# Side-chain substitutions in a minibinder for a bacterial cyclic nucleotide-binding domain

The target, a bacterial cyclic nucleotide-binding domain protein: MKELEIDRIATMIYEAPLGEYIGRDGAGILAEHAVSECRLKDGEFLYRQGESASSFYIVTEGRLALVKARSAVGKERIVHVYEEGDLVGELSFVDQTPYTLSVRALGEASLLCFNADGIEPLITEQPLLIYNFMRAIIKRVHHVVATVGEHEMELQQYISTGGKGRS

The starting 75-residue minibinder: MTWDELTYILLTELVPIIAEELEKLIKRRGGRRARRLRRMLREIVEIALEKPKMSPKELRKAFRKFISKNYPYIQ

This is the structural model for those sequences.
Amino acid sequence: MKELEIDRIATMIYEAPLGEYIGRDGAGILAEHAVSECRLKDGEFLYRQGESASSFYIVTEGRLALVKARSAVGKERIVHVYEEGDLVGELSFVDQTPYTLSVRALGEASLLCFNADGIEPLITEQPLLIYNFMRAIIKRVHHVVATVGEHEMELQQYISTGGKGRS
Amino acid sequence: MTWDELTYILLTELVPIIAEELEKLIKRRGGRRARRLRRMLREIVEIALEKPKMSPKELRKAFRKFISKNYPYIQ
């Protein structure tokens, strides 16, 4: 049963965009040592602003909102919507800073959770794997930066029209 | 090698990559439409020029400040 669960998680890792960089064997090692599943109900927070960033996530099902609290009325503002395949919290994880905004589910959501405590021993035991894994994260940040102008304009239009824009 | 050391190495790679990408975007947009991008470029180039003087903790703080200001959706 434990080997079947590890194999299932490894397949999910391998099929995600990160799998291209780490390969099938690397996905198996990560699944065994550093990755678990997380399930959220509608409105449930994945993490809150200011929490220690000991994990990052890949969305495997559903959607999540990056939100900013508005102090005056307790209402929140959606800054971004994460969809299947997206990374969440990856930069806070890499630079070991607290999460800068809160993330919560929009409907039911499922994620892979990559835990720093499980990854840290692999730095010595599987150095090439961890290097390729970290480079994959960095390439994702690079991709987001490369699309900054158009992504931000779409998000601001979405917010100003009450969500009528494309998602 | 520790997590902190690996992170420092990868951030020192990422800073110039971001600068190069901003230069490409500025070229593509041109003119007044690139004003925000030019400001962002100046900010990341300043980090690049100062990084030899920064501790790993200082580099992470400077980079996080840049990202939080300019790309809030990158967590």

The site was largely helical. The binder's first helix laid Trp3, Leu6, Leu10 and Leu14 along a hydrophobic target surface including Phe93, Met134 and Ile138. Its third helix covered target Leu91, and its terminal Gln75 hydrogen-bonded to target Ser92, Thr100 and Leu101. Residues numbered above 75 are the target's, and the rest are the binder's unless stated otherwise.

All structures and outcomes here were predicted computationally, and none was tested experimentally.

## Phe10, Ser60 and Ser73

Phenylalanine in place of Leu10, with serine in place of both Arg60 and Tyr73, gave a better predicted binder, which became the working design. Phe10 kept leucine's contacts with Met134 and Ile138 and added Leu91, Val94 and Ile137. Both serines shed contacts, so fuller hydrophobic packing by the ring seemed the likeliest cause, though it was not isolated.

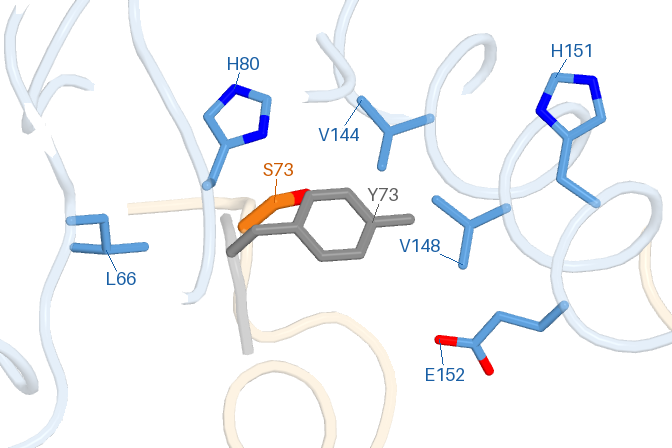
Serine (orange) in place of Tyr73 (gray), with target residues including His80 and Val144 in blue. Here and below, any dashes link polar atoms that lie close in one sampled model; the text goes by what most predictions agree on, which may be fewer bonds.

## His3, Ser7, Lys64 and Met71

A variant with histidine in place of Trp3, serine of Thr7, lysine of Arg64 and methionine of Tyr71 ranked far worse and could not be placed reliably. Trp3 had packed against Phe93, Ile119 and Ile123, while Arg64 had bonded to Ser92 and Asp95. Histidine offers less surface and lysine fewer hydrogen-bond donors, but any of the four substitutions could have contributed.

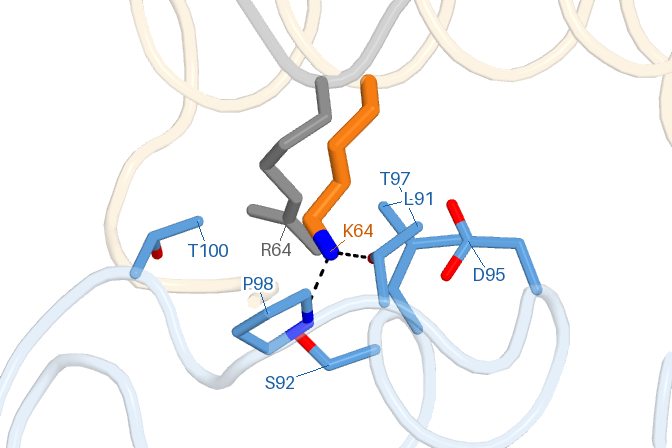
Lysine in place of Arg64, near target Ser92, Asp95 and Thr97.

## Val10 and Asp63

Valine in place of Phe10 and aspartate in place of Phe63 were predicted to diminish binding sharply. No trustworthy complex emerged. Both rings had touched Leu91, so the pair probably removed packing while bringing a charge against a nonpolar patch.

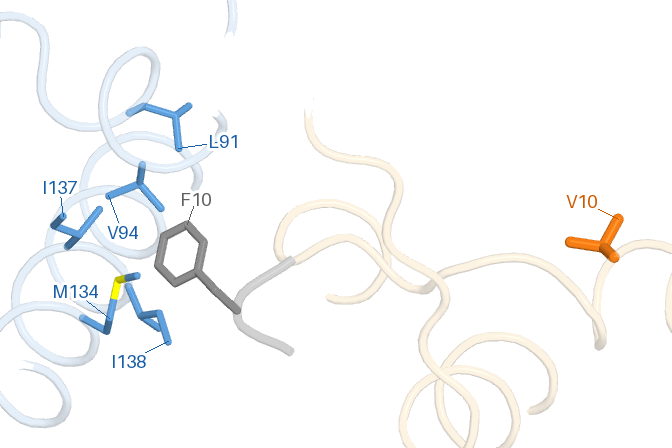
Valine in place of Phe10, overlaid on the earlier pose beside target Leu91, Met134 and Ile138.

## Gln25

Glutamine in place of Leu25 was predicted to boost binding greatly and was carried forward. Near the end of the first helix, leucine had rested against charged Glu150, whereas glutamine only grazed Val145, Ala146 and Gly149. Elsewhere, Leu6 gained Ile130, while Ile18 and Leu37 lost contacts. An amide may have suited this polar edge, although the contacts did not explain so large a gain.

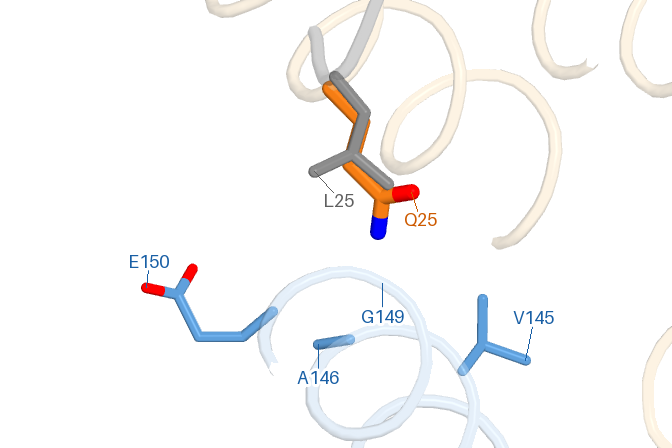
Glutamine in place of Leu25, near target Val145, Gly149 and Glu150.

## Trp29 and Lys64

Tryptophan in place of Arg29 and lysine in place of Arg64 made a far poorer predicted binder. Its position on the target was uncertain. From its loop, Arg29 had hydrogen-bonded to the Gly149 backbone. Lys64 had now appeared in two large losses, suggesting that Ser92 and Asp95 preferred arginine's branched guanidinium group, though lysine was never tried alone.

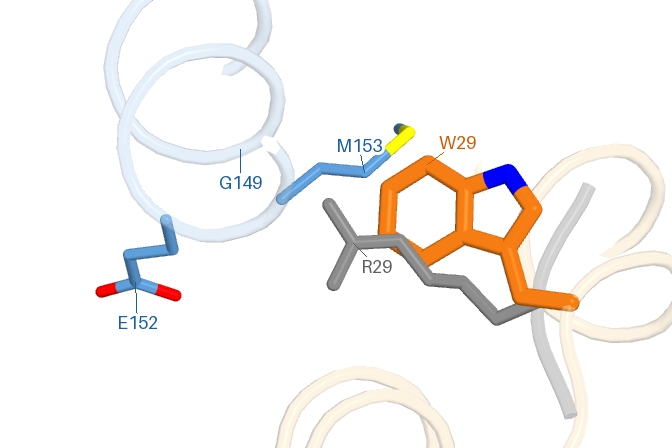
Tryptophan in place of Arg29, overlaid on the earlier pose beside target Gly149 and Met153.

## Leu75

With leucine in place of Gln75 as its only substitution, this variant ranked far worse. Glutamine had hydrogen-bonded to target Tyr47, Thr100 and the Leu101 backbone, and through its own backbone to Ser92. Leucine merely packed against Thr100 and Leu101. Because the backbone bonds vanished too, the amide probably held the whole terminal residue in position.

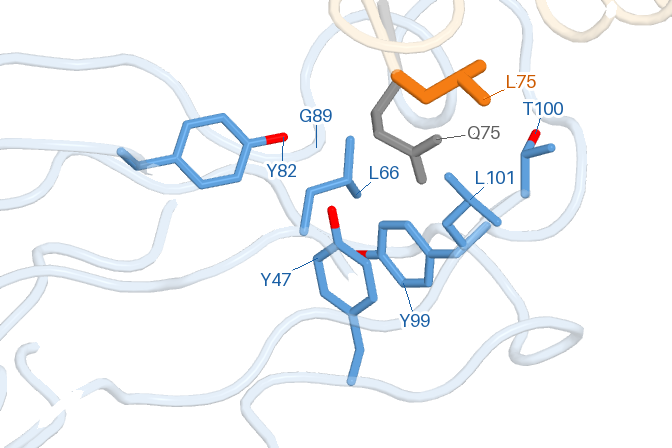
Leucine in place of Gln75, among target Tyr47, Thr100 and Leu101.

## Ala29 and Tyr36

Alanine in place of Arg29 and tyrosine in place of Arg36 were together predicted to be helpful, and both entered the working design. Arg29's contacts with Gly149 and Met153 disappeared, as did the salt bridge from Arg36, in the second helix, to Glu152. Neither replacement touched the target consistently, leaving the improvement unexplained.

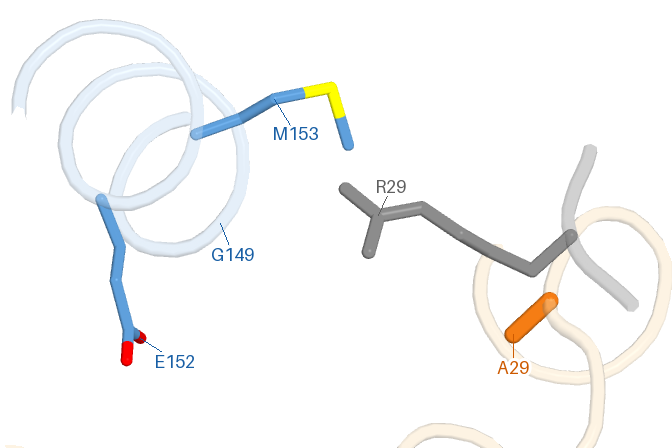
Alanine in place of Arg29, near target Gly149, Glu152 and Met153.

## Ile3, Ser10 and Met75

Isoleucine in place of Trp3, serine of Phe10 and methionine of Gln75 were predicted to be very harmful. The binder found no dependable placement. Removing two well-packed rings and the terminal side-chain amide plausibly loosened several anchors at once.

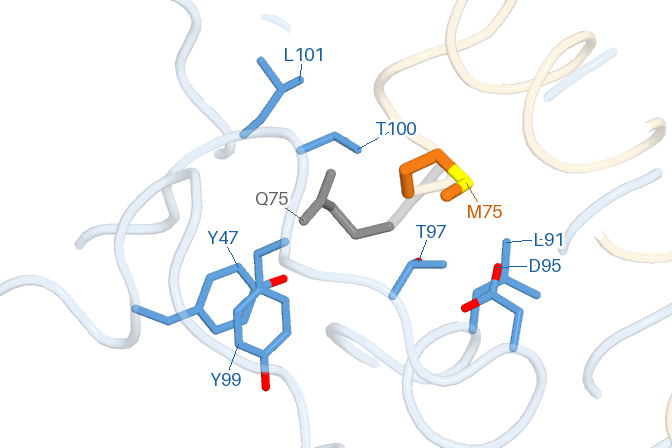
Methionine in place of Gln75, near target Tyr47, Thr100 and Leu101.

## Arg10, Phe14, Val17 and Arg61

Putting arginine in place of Phe10, phenylalanine of Leu14, valine of Ile17 and arginine of Lys61 produced a much poorer predicted binder. Arg10 retained only Val94 and Met134, although Phe14 picked up Leu91 and Ile137. Val17 still met His142, and Arg61 made no lasting contact. Introducing a charge into the hydrophobic patch was the most plausible cost.

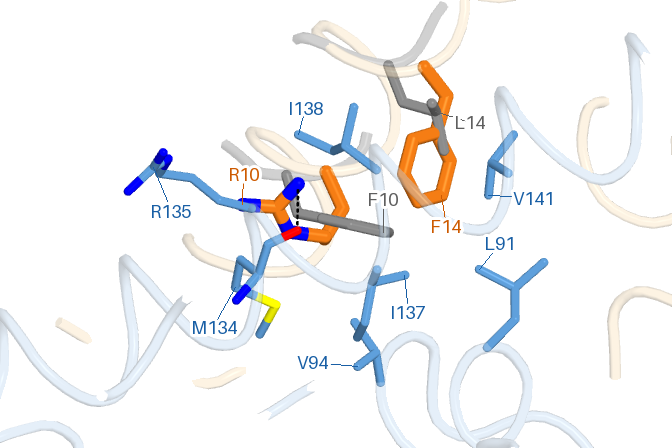
Arginine in place of Phe10 and phenylalanine of Leu14, near target Leu91, Met134 and Ile138.

## Val7, Val17, Phe71 and Met73

The variant with valine in place of both Thr7 and Ile17, phenylalanine of Tyr71 and methionine of Ser73 ranked worse. Lacking a hydroxyl, Val7 lost threonine's hydrogen bond to the Val94 backbone, and Ser60 also let go of the Asp95 backbone. Val17 and Phe71 kept their predecessors' partners, while Met73 packed more extensively than serine. The lost bonds may have outweighed that packing.

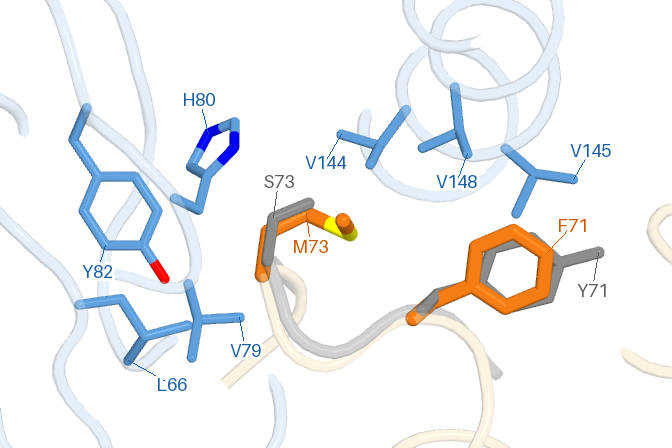
Methionine in place of Ser73 and phenylalanine of Tyr71, near target His80, Val144 and Val148.

## Ala6, Gly21, Tyr63 and Lys75

Alanine in place of Leu6, glycine of Glu21, tyrosine of Phe63 and lysine of Gln75 were predicted to diminish binding severely. The modelled complex was unreliable. Losing Gln75 might have sufficed, but Leu6 had also covered Ile130 and Met134, and Glu21 had hydrogen-bonded to His142.

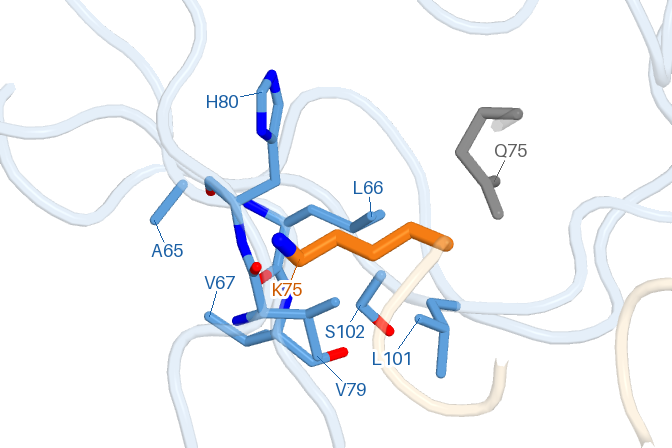
Lysine in place of Gln75, overlaid on the earlier pose beside target Leu66, His80 and Leu101.

## Val17, Gly53, Ala60 and Phe71

Valine in place of Ile17, glycine of Lys53, alanine of Ser60 and phenylalanine of Tyr71 yielded a better predicted binder, and all four were kept. Val17 touched Ile138 as well as His142, and Ile18 gained Val141. Ala60 rested on Asp95 without serine's hydrogen bond, Phe71 retained Val145 and Val148, and Gly53 lay off the interface. Closer packing along the first helix may have helped. The result also pointed to Val7 or Met73 as the earlier liability.

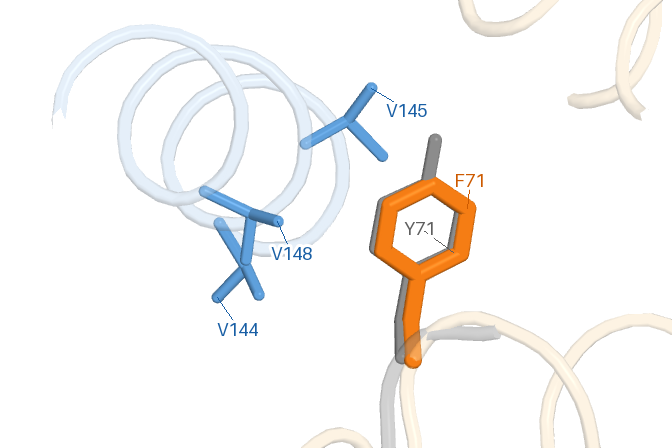
Phenylalanine in place of Tyr71, beside target Val144, Val145 and Val148.

## Gly34, Arg49 and Glu73

Glycine in place of Ala34, arginine of Leu49 and glutamate of Ser73 were predicted to be harmful. Glu73 kept His80 and added Val144 and a backbone hydrogen bond to Tyr82, while Asp4 lost its bond to Gln96. Positions 34 and 49 made no consistent target contact, so any cost there may have come from destabilizing the second helix.

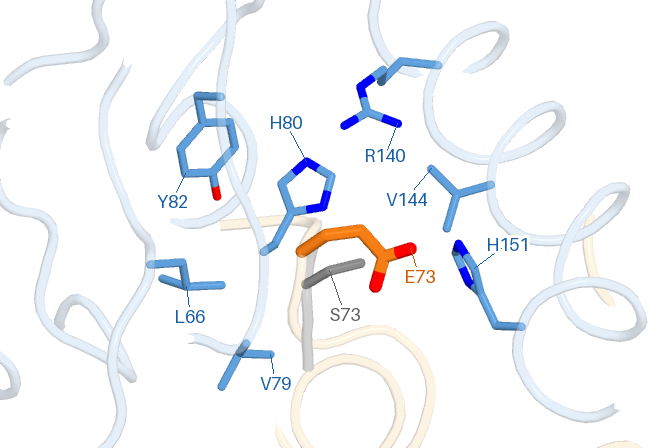
Glutamate in place of Ser73, near target His80, Tyr82 and Val144.

## Ala6 and Phe8

With alanine in place of Leu6 and phenylalanine in place of Tyr8, the design ranked far worse. Alanine reached Ile123 but lost Ile130 and Met134, which Trp3 now touched instead. Position 8 stayed off the interface, so the missing leucine bulk was the likelier cause.

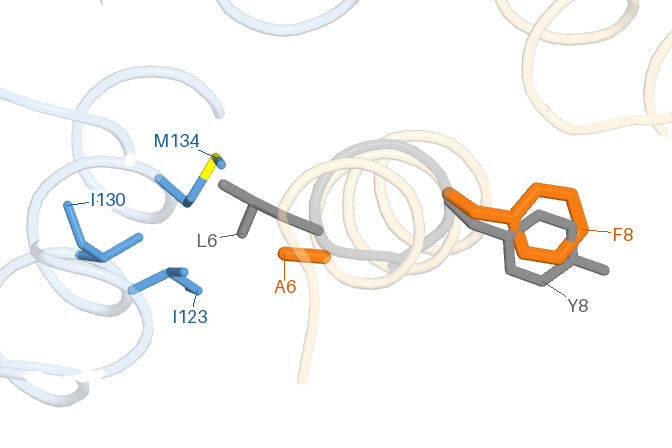
Alanine in place of Leu6 and phenylalanine of Tyr8, with target Ile123, Ile130 and Met134.

## His17, His33, Asn73 and Leu75

Histidine in place of both Val17 and Arg33, asparagine of Ser73 and leucine of Gln75 gave a far poorer predicted binder. No convincing binding mode emerged. Leu75 had been very costly alone and could account for this, although a polar ring at position 17 may also have fitted poorly against Ile138.

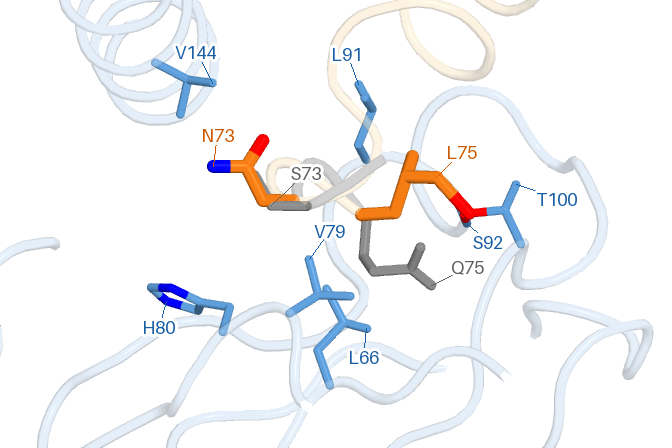
Leucine in place of Gln75 and asparagine of Ser73, near target His80, Ser92 and Thr100.

## The final design and what the target wanted

The best design was the variant that added Val17, Gly53, Ala60 and Phe71 to the retained Phe10, Gln25, Ala29, Tyr36 and Ser73. It ranked far better than the start, with a confidently predicted interface.

Its sequence: MTWDELTYIFLTELVPVIAEELEKQIKRAGGRRARYLRRMLREIVEIALEKPGMSPKELAKAFRKFISKNFPSIQ

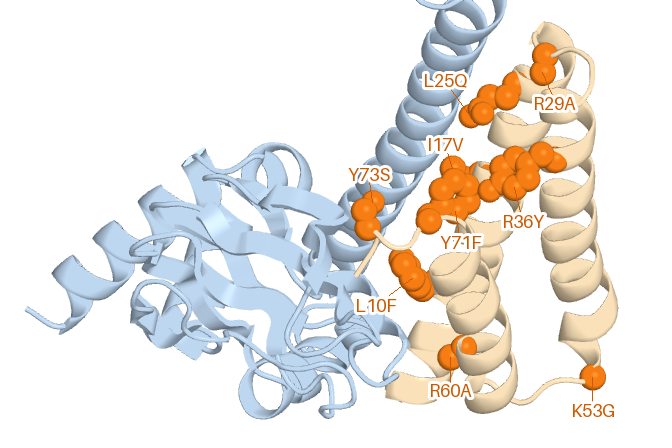
The final complex, with the target pale blue, the binder pale orange and side chains that differ from the start as orange spheres.

The predictions favored bulky hydrophobic side chains at binder positions 3, 6 and 10, here tryptophan, leucine and phenylalanine, against the target's Phe93, Ile123, Met134 and Ile138, with Phe63 covering Leu91. They also favored hydrogen-bonding partners for the target's stretch from Ser92 to Leu101: most clearly Gln75, and more tentatively Arg64 and Thr7. At the rim, glutamine was strongly preferred to leucine at position 25, while small residues sufficed at 29, 60 and 73.

The predictions argued against replacing Gln75, shrinking the hydrophobic anchors or putting charge among them, although only positions 25 and 75 were varied singly. Extra contacts were an unreliable guide, since both Met73 and Glu73 added them in poorer predicted binders.